# Side-chain replacements in a minibinder against a ChsH2 OB-fold protein

Target, a ChsH2 C-terminal OB-fold domain-containing protein from Pseudomonadota: MSEIGKEKEFREAMAAGKWRIQKSPSTDAYVYYPREIAPGTGADDLEWVEPSGLGTIYTYTVVNRRAEQGGPYNVIMVDLDEGPRMMSRLEGVENDAIEIGARVKARLSEIGGQPAVVFDLATGA

Starting minibinder, 86 residues: SNLNSRYVLRMKAGDKTYTVTVKRKNKTKWYVSIERDGEFDEINITVKDEKDPEEDVVESAIGLSKDVIEQKLGGPKDFIVSVKKQ

The predicted pose of the binder on its target:
Amino acid sequence: MSEIGKEKEFREAMAAGKWRIQKSPSTDAYVYYPREIAPGTGADDLEWVEPSGLGTIYTYTVVNRRAEQGGPYNVIMVDLDEGPRMMSRLEGVENDAIEIGARVKARLSEIGGQPAVVFDLATGA
Amino acid sequence: SNLNSRYVLRMKAGDKTYTVTVKRKNKTKWYVSIERDGEFDEINITVKDEKDPEEDVVESAIGLSKDVIEQKLGGPKDFIVSVKKQ
């Protein structure tokens, strides 16, 4: 009987349109990158949960690329409301208009043709 | 916080080693250069203010540099990273 690793479980869920992160019920701590054991505490009770999708831009950079390679793109670091920090892309905003501290909401999409979470500015209305 | 802070990272992916320099430019800006064999990329990291721990900025620089290098190498890589404050 083959075992399914946590990274494989994560990728399969993403392919099925589900973004989940892990939570330790005993420590109430969230973990973003798929793991067997919680970092720092050693807890082995990680469970998949659906995160709120809300977060705040901690920092970003713009990576310059030639137009024939798709042009410049951004990379953002987002602090999820649940605690973990993750890398992603900000969509729907010009790269020169990205602001540190902006509120964002996750959306399933693609990066480089692969299922991935991206972020949009969170709307207050 | 030291407005002249500078870190040099060695980021090894397989047989390729990148020298990554992380240099504070001012209260809110850090420059990151990524070099190997004449290839050079530069990215900027903006933080809210000078109170951000330098360790968090360096960790962000590592993550952002990994993304840039993986784009060059065509996919995810395992990295060995060393960090030295100058």
């Amino acid at each position: 009987m083959s075992e399914i690793g946590k990274e494989k479980e994560f990728r399969e869920a993403m392919a099925a349109g589900k973004w989940r992160i892990q939570k330790s019920p005993s420590t109430d701590a969230y973990v973003y990158y798929p793991r067997e054991i919680a970092p720092g505490t050693g807890a082995d009770d990680l469970e998949w949960v659906e995160p709120s999708g809300l977060g705040t831009i901690y920092t970003y950079t713009v990576v310059n690329r030639r137009a024939e390679q798709g042009g410049p793109y951004n990379v953002i670091m987002v602090d999820l409301d649940e605690g973990p920090r993750m890398m992603s892309r900000l969509e729907g905003v010009e790269n020169d208009a990205i602001e540190i501290g902006a509120r964002v909401k996750a959306r399933l999409s693609e990066i480089g043709g692969q299922p991935a979470v991206v972020f949009d500015l969170a709307t207050g209305a | 916080s030291n407005l002249n802070s500078r870190y040099v990272l060695r980021m090894k992916a397989g047989d390729k080693t990148y020298t990554v320099t992380v240099k504070r430019k001012n209260k809110t800006k850090w420059y990151v250069s990524i070099e190997r064999d004449g290839e050079f990329d530069e990215i900027n990291i903006t933080v809210k203010d000078e109170k951000d721990p330098e360790e968090d900025v360096v960790e962000s620089a590592i993550g952002l540099s990994k993304d840039v290098i993986e784009q060059k190498l065509g996919g995810p890589k395992d990295f060995i990273v060393s960090v030295k404050k100058q």

The site lay mainly on the target's β-strands. Binder strand 4 ran alongside target T59 and T61, making backbone hydrogen bonds through N44 and T46. On binder helix 1, L64 rested against target T61, V75 and M77, and D67 formed a salt bridge with target R89.

Every structure and effect reported here came from prediction rather than measurement. Each replacement was made in the best design so far, called the working design, and compared with it.

## Trial 1: N44D

With N44D on the binder, predicted affinity roughly matched that of the starting design. Both residues made a backbone hydrogen bond from strand 4 to target T61, which may explain why the added charge mattered little. N44 was retained.

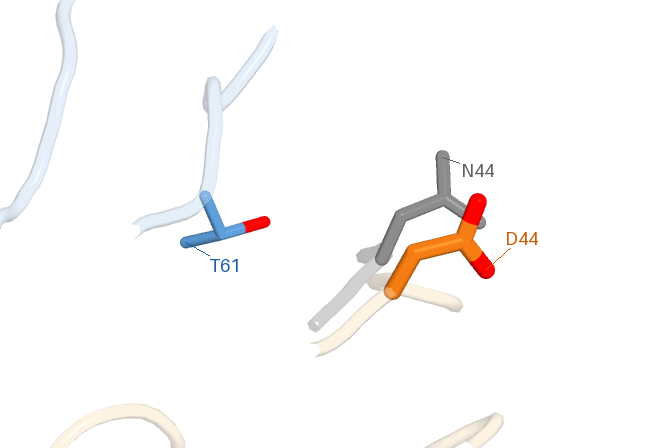
N44D beside target T61, with the old side chain in gray, the new one in orange and target residues in blue. Throughout, dashed lines are the polar contacts of just the one model drawn; some don't hold up in repeat predictions, and the text doesn't count them.

## Trial 2: S60F

Once S60F was included, the binder was predicted to outbind the working design by a wide margin. The small helix 1 serine had only grazed the target, whereas phenylalanine lay against target T59, T61, V75, M77 and M87. Burial of this largely nonpolar patch probably drove the gain. Binder T46 also exchanged its bond to target T59 for backbone pairing with Y60, and binder K48 paired with target Y58. S60F was carried forward.

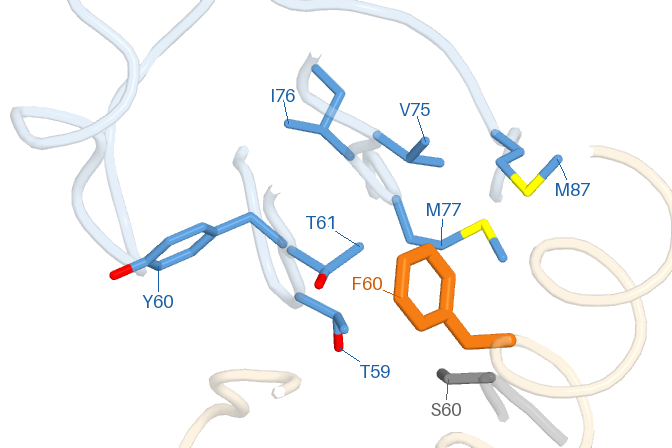
S60F among target T59, T61, V75, M77 and M87.

## Trial 3: T46H

The T46H variant was expected to bind on par with the working design. Histidine preserved the backbone pairing and packing between strand 4 and target Y60 but lost contact with target I100, apparently at little cost. T46 stayed.

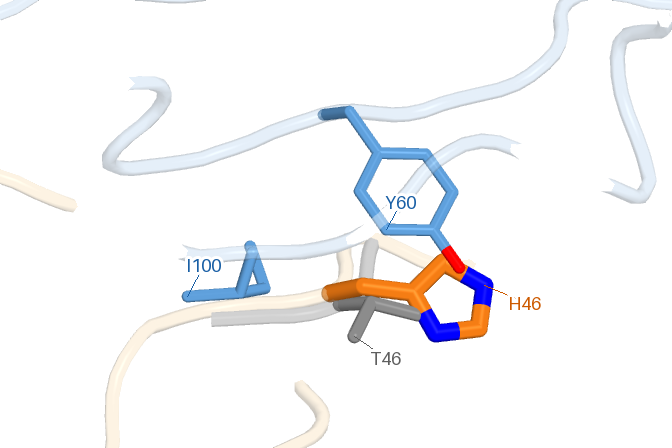
T46H with target Y60 and I100.

## Trial 4: D67E

D67E left predicted affinity about level with the working design. The longer acid on helix 1 gave up a hydrogen bond to target Y73 and reached target M87. Both acids formed the salt bridge with target R89, suggesting that either length suited this charge pair. D67 was kept.

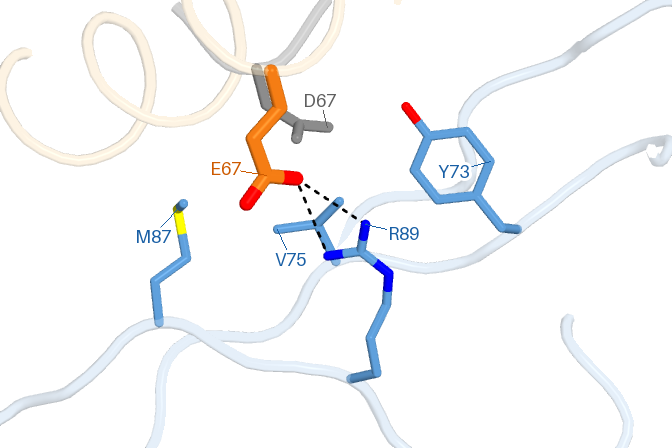
D67E near target Y73, V75, M87 and R89.

## Trial 5: L64M

With L64M included, the binder was predicted to fall far short of the working design. Leucine on helix 1 had nestled against target T61 and V75, but the variant could not be placed reliably on the target. The longer, more flexible methionine may have fitted this space poorly, and it was not adopted.

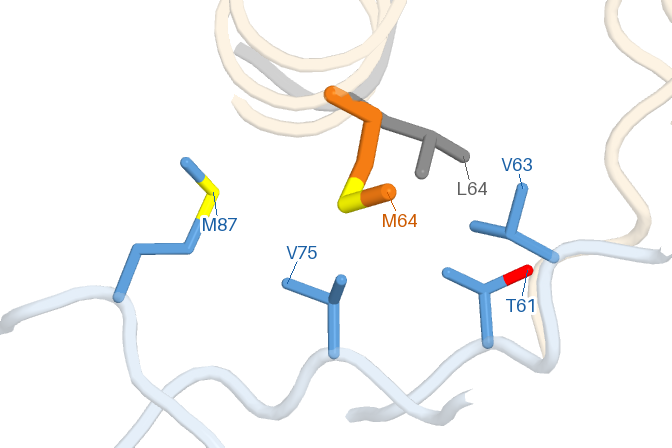
L64M with target T61, V63, V75 and M87.

## Trial 6: V47T

The V47T variant was expected to bind more weakly than the working design. Neither strand 4 residue made much direct contact, but binder T46 lost touch with target I100, and binder K48 lost its backbone pairing with target Y58. Because threonine resembles valine in shape, its polarity may have unsettled this end of the strand. V47 remained.

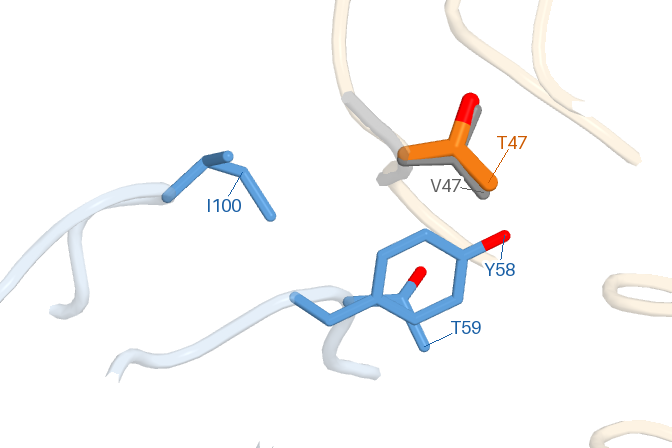
V47T beside target Y58, T59 and I100.

## Trial 7: K48V

With K48V on the binder, predicted affinity decreased relative to the working design. In the loop after strand 4, valine touched target Y58, T59 and I100 but lacked lysine's backbone bond to Y58. Binder T46 also lost its pairing with target Y60. New hydrogen bonds, including one from binder D52 to target Y58, apparently did not compensate. K48 was retained.

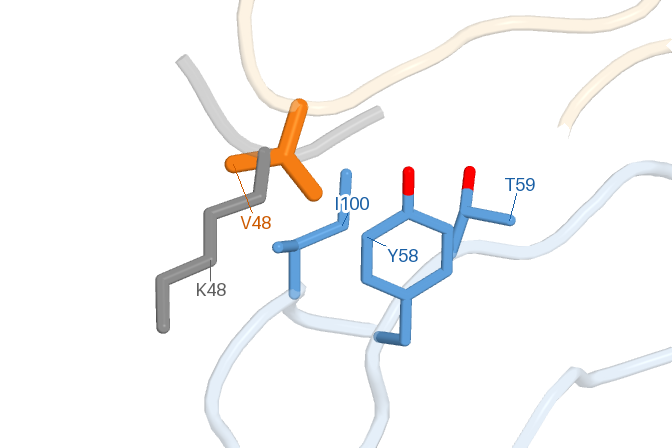
K48V with target Y58, T59 and I100.

## Trial 8: Q71V

A binder carrying Q71V was predicted to underperform the working design severely. Glutamine on helix 1 had hydrogen-bonded to target R65 and Y73, which a short nonpolar side chain cannot do. That loss was a plausible cause, although the variant yielded no dependable bound structure to inspect. Q71 stayed.

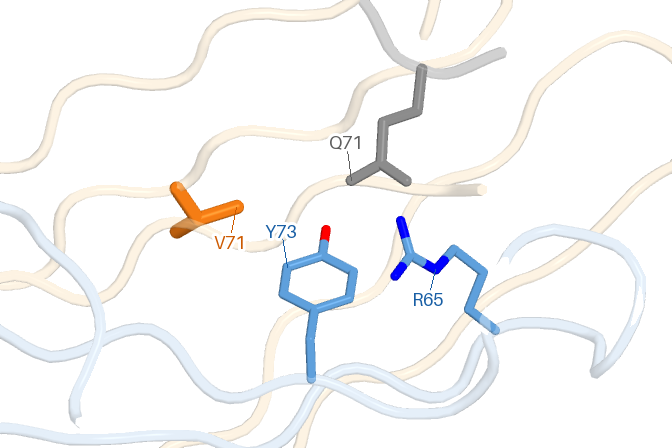
Q71V laid onto the earlier design's pose, near target R65 and Y73.

## Trial 9: I45H

The I45H variant was expected to bind about as well as the working design. Isoleucine on strand 4 had only skimmed the surface, while histidine contacted target T59 and hydrogen-bonded to the backbone of target Y60. Binder T46, however, lost its contacts with target Y60 and I100, so gains and losses may have cancelled. I45 was kept.

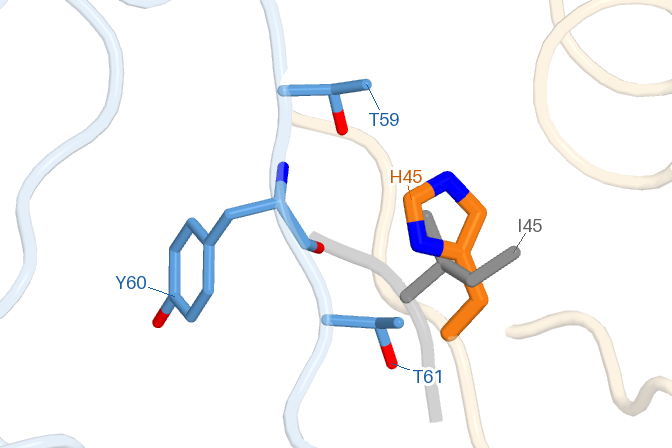
I45H alongside target T59, Y60 and T61.

## Trial 10: D56Q

D56Q increased predicted affinity relative to the working design. This helix 1 position stayed against target Y58, while its salt bridge with target R85 became a hydrogen bond. The contacts alone did not explain the gain, although a neutral amide may be less costly than a carboxylate to shield from water. D56Q was carried forward.

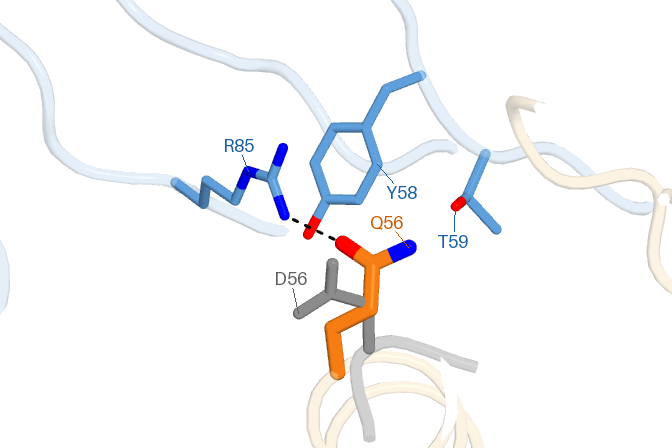
D56Q with target Y58, T59 and R85.

## Trial 11: L64V

With L64V included, the binder was predicted to outbind the working design. Valine maintained leucine's contacts with target T61 and V75. Along the same helix, binder Q56 gained a hydrogen bond to target Y58 and packing against R85, and binder F60 reached target Y60. The smaller side chain may have let the helix settle closer, consistent with the poor result for methionine. L64V joined the working design.

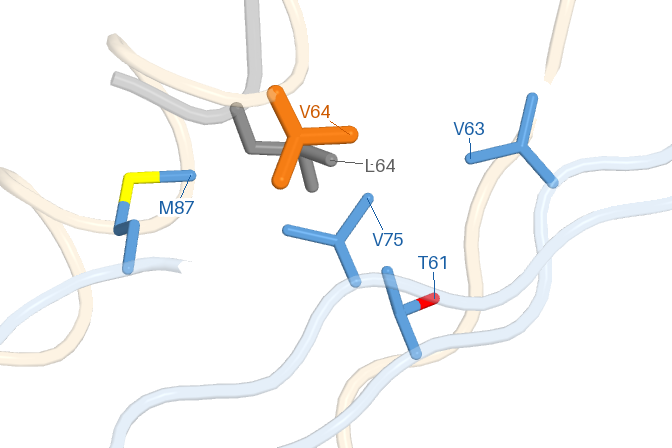
L64V among target T61, V63, V75 and M87.

## Trial 12: I43F

The I43F variant was expected to show binding comparable to the working design. Both strand 4 residues leaned on target T61, and the ring found no new partner. Binder V47 lost contact with target T59, as did binder K48 with target Y58, without an evident penalty. I43 remained.

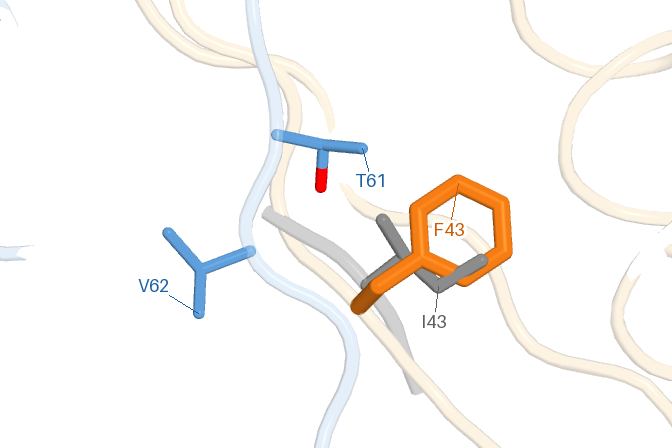
I43F beside target T61 and V62.

## Trial 13: K48L

With K48L on the binder, predicted affinity dropped far below that of the working design. Leucine still touched target I100 but lost both the backbone bond and the packing with target Y58. Release of the loop from Y58 probably contributed to the drop. The replacement was not kept.

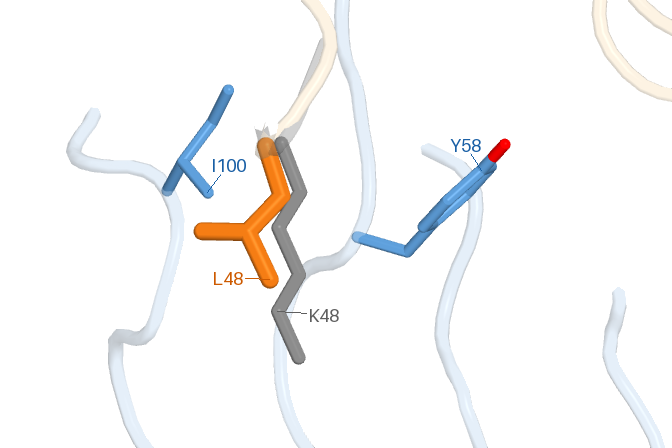
K48L with target Y58 and I100.

## Trial 14: Q71L

When Q71L was included, the binder was predicted to trail the working design by a large margin. Glutamine had lain against target Y73 and hydrogen-bonded to it, whereas the variant's placement was too uncertain to assign contacts. Together with Q71V, this suggested that nonpolar bulk could not substitute for a polar group here. Q71 was retained.

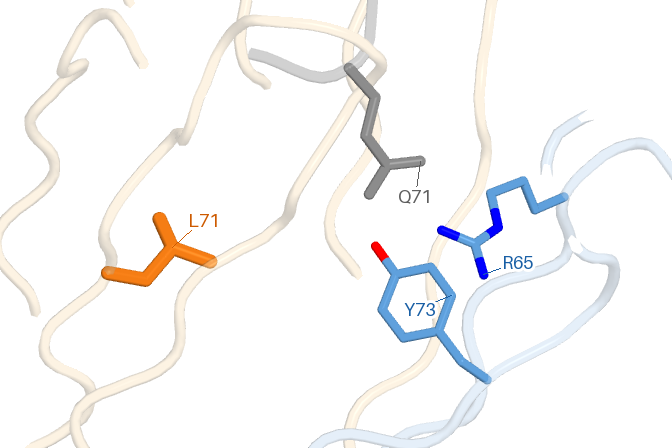
Q71L superimposed on the earlier design's pose, with target R65 and Y73.

## Trial 15: K48M

The K48M variant was expected to bind less tightly than the working design. Methionine preserved the backbone bond to target Y58 and the packing against target Y58 and I100, so the contacts did not explain the decline. Since valine and leucine also fared worse than lysine, the positive charge may have mattered. K48 stayed.

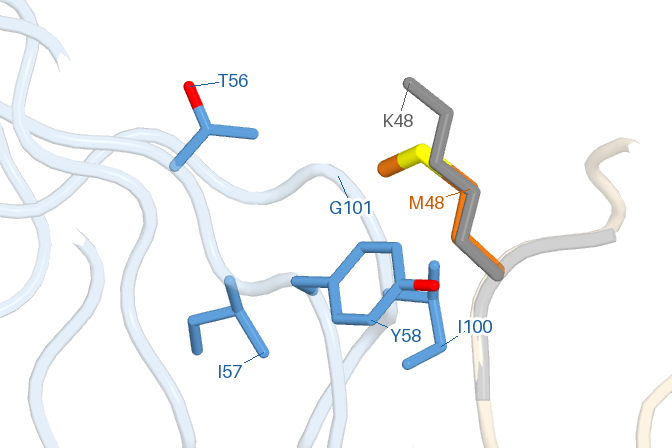
K48M near target T56, I57, Y58, I100 and G101.

## Trial 16: V47Q

V47Q lowered predicted affinity relative to the working design. Valine by now sat against target Y58 and T59, but glutamine made no lasting contact. Binder T46 and K48 lost their backbone pairing with target Y60 and Y58, respectively, although some contacts formed elsewhere. As with threonine, a polar side chain appeared to disturb the strand's alignment. V47 was kept.

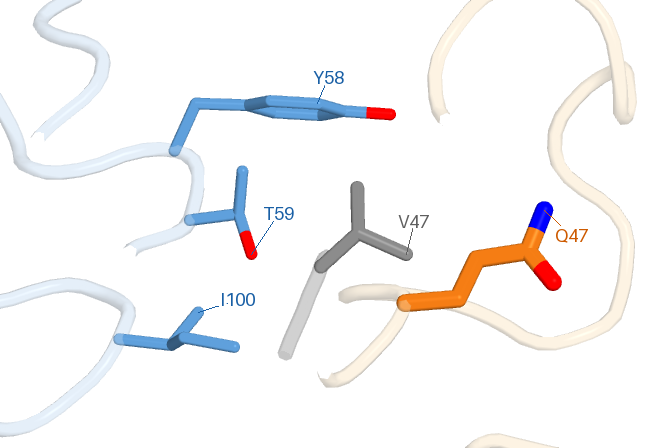
V47Q with target Y58, T59 and I100.

## Trial 17: Q71E

With Q71E included, the binder was predicted to track the working design closely. Glutamate left target Y73 for packing and a salt bridge with target R65, and binder D67 also lost its hydrogen bond to that tyrosine. The new charge pair plausibly offset these losses, an option that valine and leucine lacked. Q71 remained.

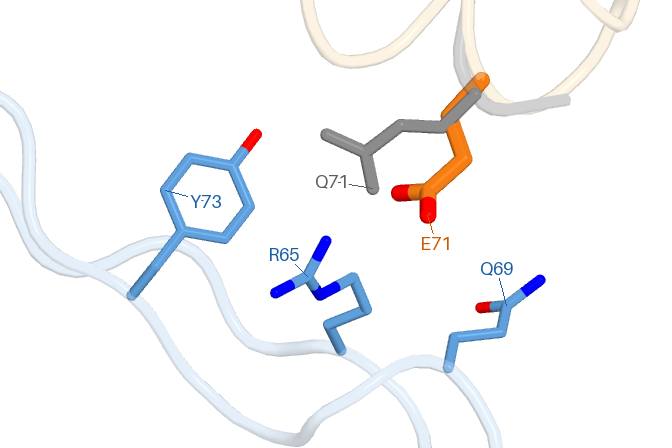
Q71E near target R65, Q69 and Y73.

## Trial 18: T46V

The T46V variant was expected to bind on par with the working design. Valine reproduced threonine's backbone pairing with target Y60 and its contacts with target Y60 and I100, suggesting that the hydroxyl was dispensable. T46 was retained.

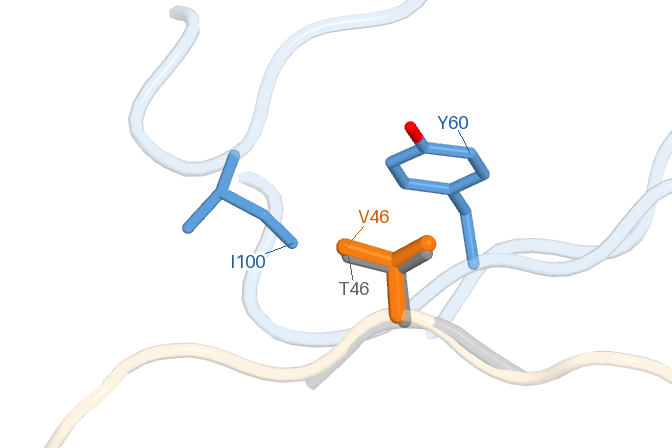
T46V beside target Y60 and I100.

## Final design: D56Q/S60F/L64V

The best design overall carried D56Q/S60F/L64V and was predicted to bind far better than the starting design, with a confidently modelled interface.

Final sequence: SNLNSRYVLRMKAGDKTYTVTVKRKNKTKWYVSIERDGEFDEINITVKDEKDPEEQVVEFAIGVSKDVIEQKLGGPKDFIVSVKKQ

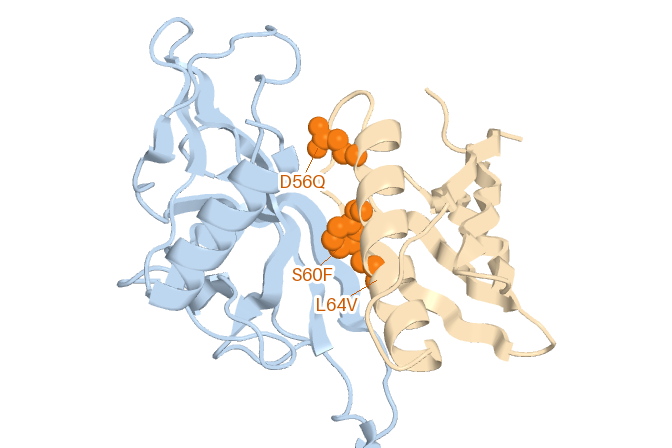
The whole final complex, with the target in pale blue, the binder in pale orange and the D56Q/S60F/L64V side chains as orange spheres.

On binder helix 1, the predictions favored a large aromatic residue at position 60, covering the target patch around V75, M77 and M87, with a compact valine at 64. Polar residues flanked this core. Glutamine was preferred to aspartate at binder position 56, facing target Y58 and R85. Either acid served at 67, opposite target R89, and glutamine or glutamate served at 71, near target Y73 and R65.

Along binder strand 4 and the following loop, the favored design made backbone hydrogen bonds from positions 44, 46 and 48 to target T61, Y60 and Y58. Binder positions 43 to 46 tolerated the replacements tried, whereas 47 did best with nonpolar valine and 48 with lysine. The predictions argued against polar residues at 47, uncharged hydrophobic residues at 48, methionine at 64 and nonpolar side chains at 71.